Reading the interface between a nanobody and a DnaA domain-containing protein

The target, from a chromosomal replication initiator DnaA C-terminal domain-containing protein, has this sequence: MCKSEIFAEILNLVGKETEVSTELILSSSKVTEVVDARSIVVFFLTEYGLYPEQIAALLHKTSASIRYLISTFESRKNTNKMIAIYLQNIRKSLENE

The binder is a nanobody (VHH), starting from this sequence: QVQLVESGGGLVQPGGSLRLSCAASGFRFPLRNMNWVRQPPGKGLEWVSGISASGDTTVYADSVEGRFTIIRDNDKKMVYLQMTSLKTEDTAVYYCAKDKRIKMPRRGGDYVHEGQGTQVTVSS

Computed backbone of the complex, before any changes:
């Protein structure tokens, strides 16, 4: 229940910030901008303490694919400088109220 | 407006039990780690316990571990502190507080409290 609420808010904020629709984030698309957004969703879910198996269930992906996104995230941040900006803005929204 | 309203305090004898409640409103409660802190008479604030936004992780100060249980109900926007085996040293005003961080809580918390608190007095 509370994991669902966390997921819904993170998905909404990432979709707004990256301008990638939530439908695309949840899809099987391998387009770079979509995978970047999906990786950001995964990053924030791990910050909230969810394990790869839980994240996989929420995104309808395998645990292996989630572990892959987690393990490659630092490299992805280095390749696309916009990710750091997205992270900063999304974190501000989650932590400010 | 952020509001945190604590209740359930009272006078109990050593060894007794109490359950404190905290009603939260005015912020995205399901996204916030929450803490209990207390202020003993004539002393500063002392962190007691924290719970993650999901409720899956709880942490406690050494002085209360094994005796207190922090619980949350995200549907009702409530935090509870179940206290057992109370000691005179537990006498304090108890506050619930939202944590500033989204990361999983560690001992000590990083909190802002807004409520008036609820008085717990443990006395024979």
């Amino acid at each position: 229940m509370c994991k669902s609420e966390i997921f819904a808010e993170i998905l909404n904020l990432v979709g707004k910030e990256t301008e990638v629709s939530t439908e695309l984030i949840l899809s099987s698309s391998k387009v770079t901008e979509v995978v970047d957004a999906r990786s950001i969703v995964v990053f924030f879910l791990t910050e909230y303490g969810l394990y790869p198996e839980q994240i996989a269930a929420l995104l309808h992906k395998t645990s292996a694919s989630i572990r892959y996104l987690i393990s490659t995230f630092e490299s992805r941040k280095n390749t696309n400088k916009m990710i750091a900006i997205y992270l900063q803005n999304i974190r501000k929204s989650l932590e400010n109220e | 407006q952020v509001q945190l309203v604590e209740s359930g305090g009272g006078l109990v004898q050593p060894g007794g039990s109490l359950r404190l409640s905290c009603a939260a409103s005015g912020f995205r409660f399901p996204l916030r780690n929450m803490n209990w802190v207390r202020q003993p008479p004539g002393k500063g604030l002392e962190w007691v316990s924290g719970i993650s936004a999901s409720g899956d992780t709880t942490v406690y100060a050494d002085s209360v571990e094994g005796r207190f249980t922090i619980i949350r109900d995200n549907d009702k926007k409530m935090v509870y502190l179940q206290m057992t085996s109370l000691k005179t040293e537990d006498t304090a005003v108890y506050y619930c507080a939202k944590d500033k961080r989204i990361k999983m809580p560690r001992r000590g918390g990083d909190y802002v409290h807004e409520g008036q608190g609820t008085q717990v007095t443990v006395s024979s």

The site is mostly helical and rich in glutamate. Target residues Glu5, Glu9, Glu47, Glu95 and Glu97 accompany a hydrophobic group of Ile6, Phe44, Tyr48 and Leu94, while Lys3 supplies a positive charge. Numbering is sequential along each chain and follows no antibody scheme.

The structures and binding outcomes here are predictions, with no experimental measurements behind them. Each variant is compared with the parent sequence, meaning the best design so far.

The first substitution, R32S, shortens a binder arginine that rests against target Glu95 and hydrogen-bonds to its backbone. Carrying R32S, the binder forms a weaker predicted interaction than the parent sequence does. The variant cannot be placed reliably, but serine is probably too short to make the same bond. Arg32 stays.

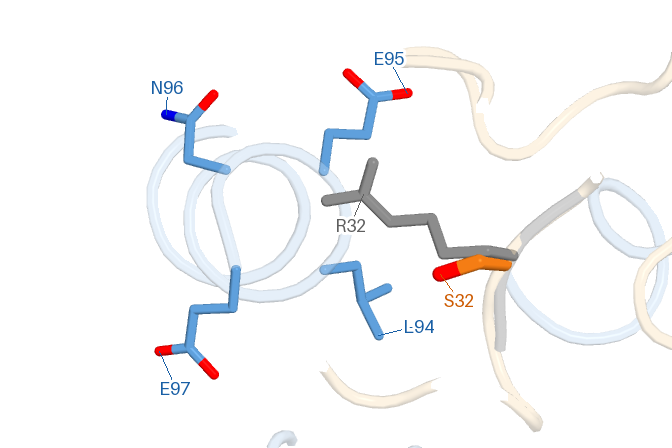
R32S is shown with the old side chain in gray, the new one in orange, and target Leu94, Glu95, Asn96 and Glu97 in blue. Only one of the repeated predictions is pictured each time, with dashes for its possible hydrogen bonds; the text counts only contacts that most of the models share.

K98D reverses the charge of binder Lys98, which only grazes target Glu97. Relative to the parent sequence, it seems to disfavor complex formation in the model, and the binding geometry is uncertain. Even a marginal lysine may help near an acidic surface that would repel aspartate. Lys98 is kept.

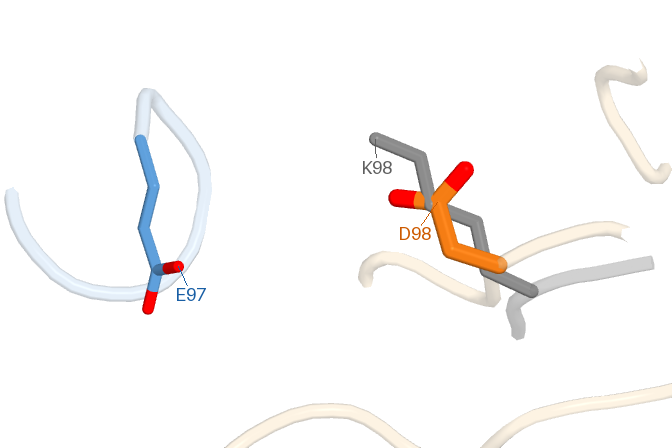
K98D is shown with target Glu97.

R28Y replaces binder Arg28, which forms salt bridges with target Glu9 and Glu97 and a hydrogen bond to the Ser93 backbone. The variant's predicted grip loosens, so it is set aside. Its contacts are unresolved, although tyrosine lacks the charge needed for either salt bridge, a likely cost.

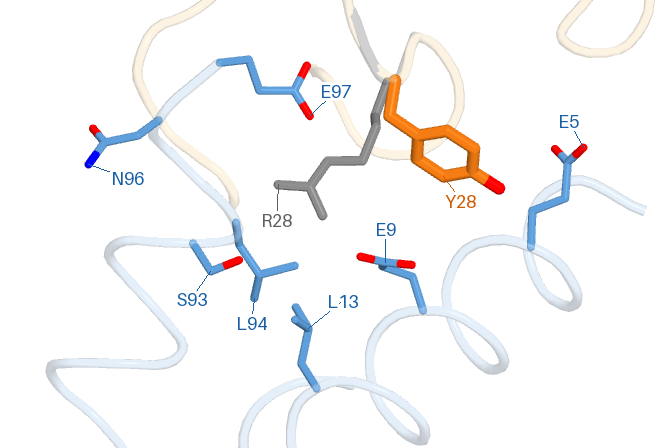
R28Y is laid onto the parent's pose, with target residues including Glu9, Ser93 and Glu97.

R28G removes the same salt-bridging side chain altogether. Compared with the parent sequence, it produces looser computed binding and no dependable arrangement on the target. Since both a large and a tiny neutral residue fall short, arginine's charge and reach probably matter. Arg28 remains.

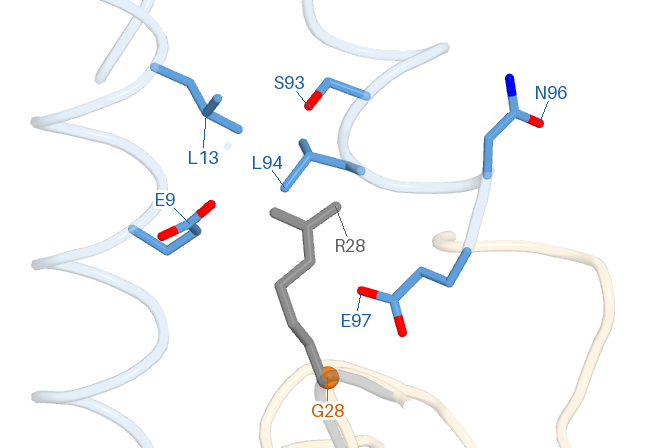
R28G is laid onto the parent's pose, with target residues including Glu9, Ser93 and Glu97.

A53L enlarges binder Ala53, which sits against target Tyr48. Predicted affinity declines from that of the parent sequence, which keeps its alanine. No trustworthy structure emerges, but the space beside the ring may be too tight for leucine.

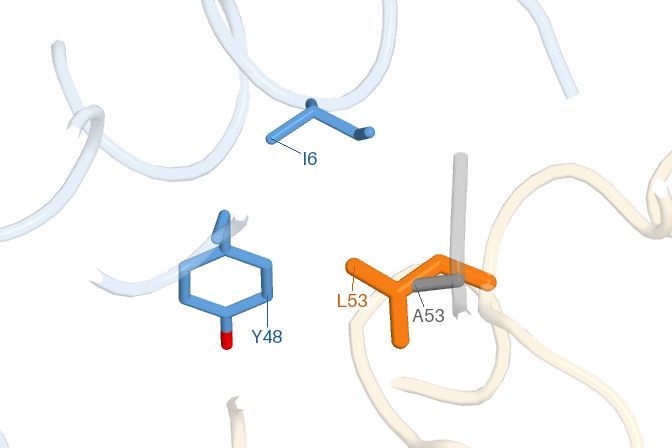
A53L is shown with target Ile6 and Tyr48.

K98H puts histidine in place of the binder lysine at the fringe of target Glu97. It is expected to weaken binding and is dropped, with its placement unclear. Histidine is mostly uncharged at neutral pH, so both substitutions here suggest that the positive charge is useful.

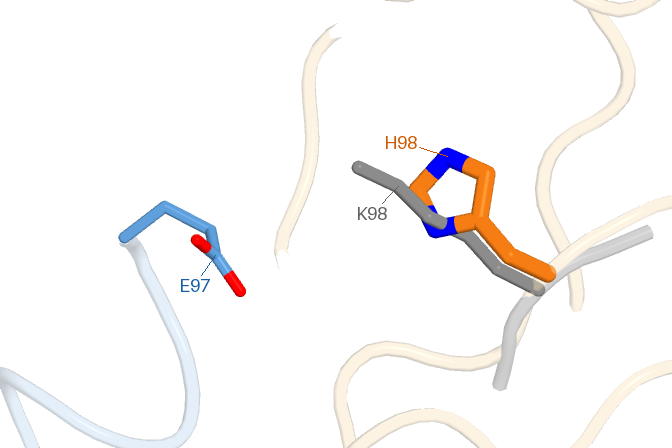
K98H is shown with target Glu97.

K103G strips the side chain from binder Lys103, which lies against target Glu47. Carrying K103G, the binder forms a stronger modelled interaction, and this variant becomes the parent sequence. Gly103 only brushes Glu47, so the contacts do not explain the gain. Glycine's backbone freedom may let the loop settle more comfortably around neighboring binder Ile102.

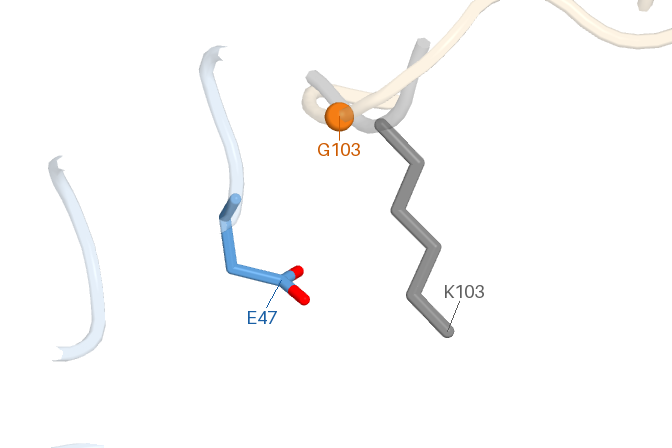
K103G is shown with target Glu47.

P30F exchanges binder Pro30, which touches target Glu5, for an aromatic residue. Relative to the parent sequence, it is predicted to favor complex formation and is carried forward with K103G. Phe30 spreads across target Glu5, Ile6 and Glu9, and covering more of this helix plausibly helps. Nearby, binder Leu31 trades target Ile6 for Leu94, and binder Arg28 loses its packing against target Glu97.

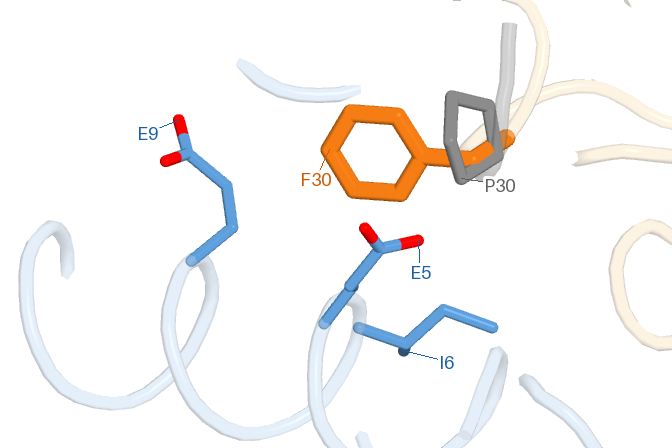
P30F is shown with target Glu5, Ile6 and Glu9.

R101A trims binder Arg101, which makes only glancing contact with target Glu95. The variant's computed grip loosens, so Arg101 stays. Alanine touches Glu95 just as lightly, leaving the contacts uninformative. Longer-range attraction to the acidic site may be what is lost.

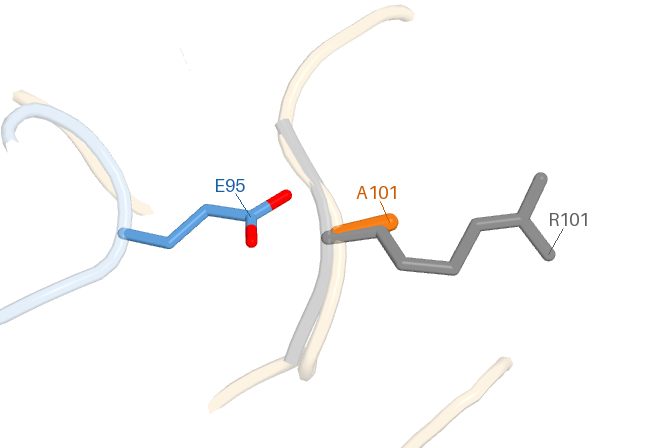
R101A is shown with target Glu95.

R32Y substitutes a bulky ring for the binder arginine that bonds to the backbone of target Glu95. Compared with the parent sequence, it produces far looser predicted binding and is discarded. The complex is poorly defined. Taken with serine, tyrosine suggests that this position needs a long, flexible, positively charged hydrogen-bond donor.

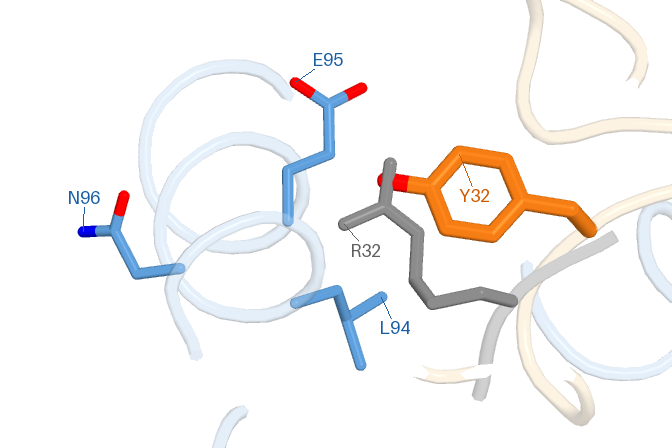
R32Y is shown with target Leu94, Glu95 and Asn96.

M104R adds a charge at binder Met104, which in the current parent leans on target Gly49 and shares a backbone-to-backbone hydrogen bond with Glu47. Predicted affinity shows no real departure from the parent sequence, which is retained. Arg104 merely skims target Glu47, and binder Ile102 loses a contact with target Arg91. Favorable charge may offset the lost contacts.

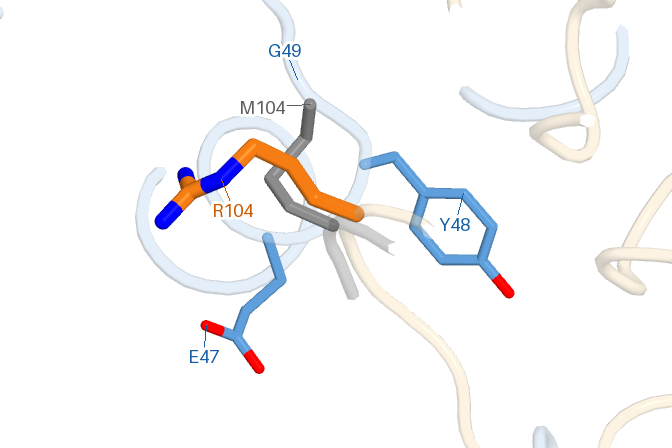
M104R is shown with target Glu47, Tyr48 and Gly49.

R101G removes the side chain of binder Arg101, at the edge of target Glu95. It is expected to weaken binding and is not kept. Gly101 still grazes Glu95, but binder Ile102 loses its packing against target Arg91 and Glu95 and its backbone hydrogen bond to Glu95. Lost charge could explain both variants at position 101, with glycine perhaps also unsettling the loop.

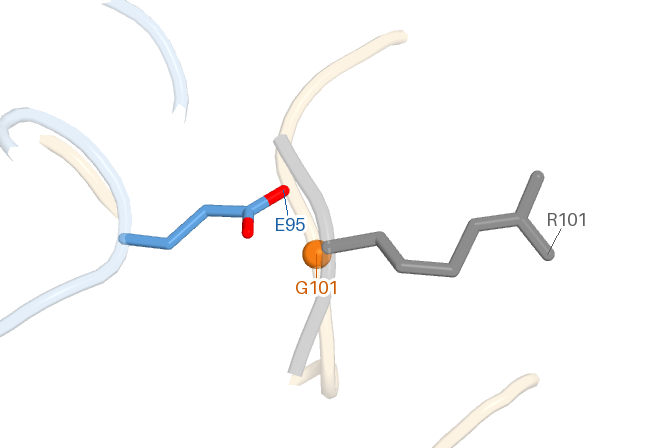
R101G is shown with target Glu95.

L31D places an acid at binder Leu31, which nestles against target Glu9 and Leu94 while its backbone hydrogen-bonds to Tyr48. Carrying L31D, the binder forms a far weaker predicted interaction, so leucine stays. No reliable binding mode appears. Aspartate would likely sacrifice hydrophobic packing and repel Glu9.

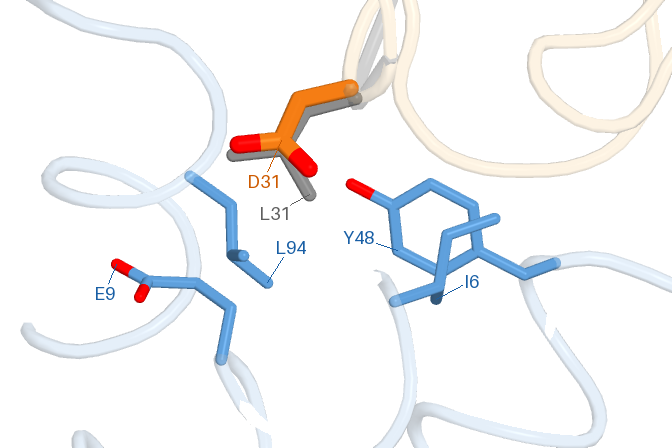
L31D is laid onto the parent's pose, with target Ile6, Glu9, Tyr48 and Leu94.

M104H replaces the binder methionine beside target Glu47 and Gly49. Relative to the parent sequence, it seems to disfavor the modelled complex, and Met104 remains. His104 scarcely reaches Glu47. Binder Ile102 loses contact with target Arg91, although binder Arg28 regains packing against target Glu97. Histidine gives up the same contacts as arginine, possibly without enough charge to compensate.

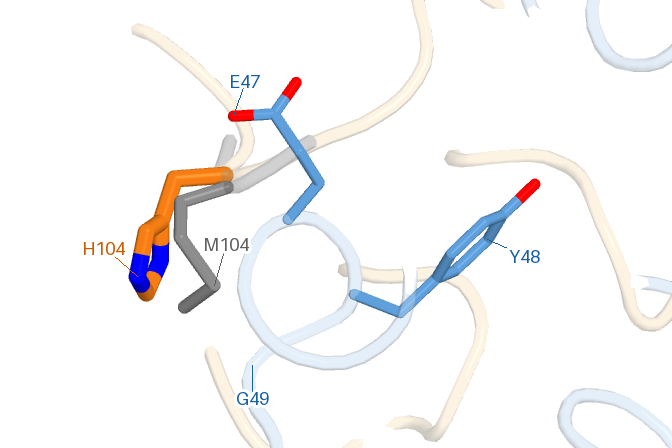
M104H is shown with target Glu47, Tyr48 and Gly49.

L31R brings a positive charge to the binder leucine lying against target Glu9 and Leu94. The variant's predicted grip loosens greatly, and the parent sequence stands. The new contacts cannot be assigned with confidence. Since either charge fares badly here, a nonpolar fit probably matters more than pairing with Glu9.

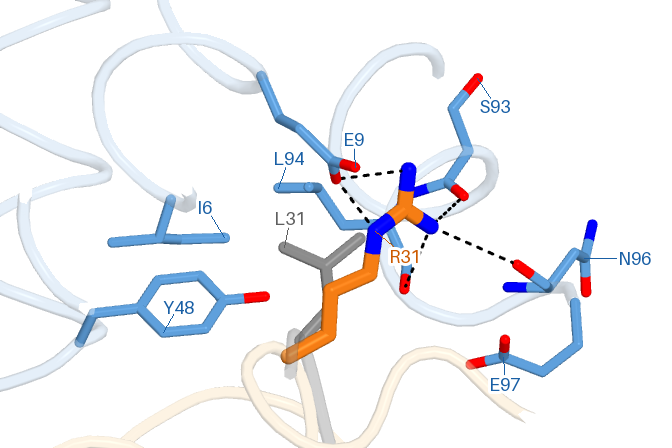
L31R is shown with target residues including Ile6, Glu9, Tyr48 and Leu94.

S54T adds a methyl group to binder Ser54, which rests against target Lys3. Compared with the parent sequence, it produces far tighter predicted binding and is adopted. Thr54 still contacts Lys3, so no new partner explains the size of the gain. The branched side chain may fill space better or steady its loop.

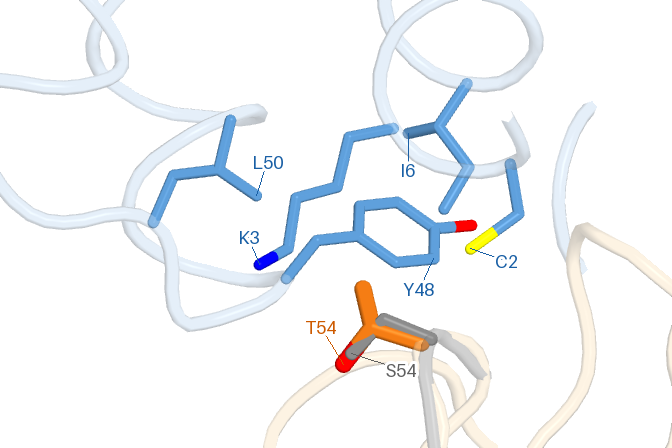
S54T is shown with target Cys2, Lys3, Ile6, Tyr48 and Leu50.

The best design overall, K103G+P30F+S54T, is predicted to bind far better than the starting nanobody: QVQLVESGGGLVQPGGSLRLSCAASGFRFFLRNMNWVRQPPGKGLEWVSGISATGDTTVYADSVEGRFTIIRDNDKKMVYLQMTSLKTEDTAVYYCAKDKRIGMPRRGGDYVHEGQGTQVTVSS

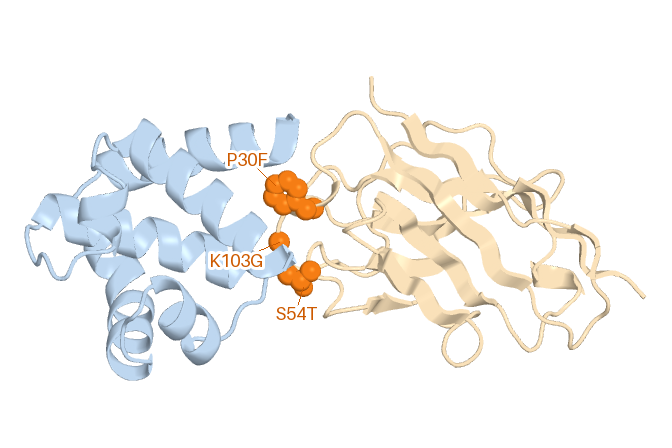
The final complex is shown with the target in pale blue, the binder in pale orange, and the side chains that differ from the start as orange spheres.

For this target, the predictions favor a binder that combines nonpolar packing with well-placed positive charges. Binder Phe30 covers target Glu5 and Ile6, and binder Leu31 meets Ile6, Glu9 and Leu94. Binder Arg28 pairs with target Glu9 and Glu97, while binder Arg32 holds the backbone of Glu95. Three unvaried binder residues complete the interface: Ile102 against target Phe44, Tyr48, Leu94 and Glu95, Asp56 in a salt bridge with target Lys3, and Asn74 against target Cys2.

Elsewhere on the binder, the predictions prefer a small alanine at 53, threonine at 54, glycine at 103, and positive residues at 98 and 101, however slight their contacts. Position 104 accepts methionine or arginine better than histidine. The predictions disfavor losing the arginine at 28 or 32, enlarging 53 to leucine, and putting either charge at 31, even a positive one on so acidic a site.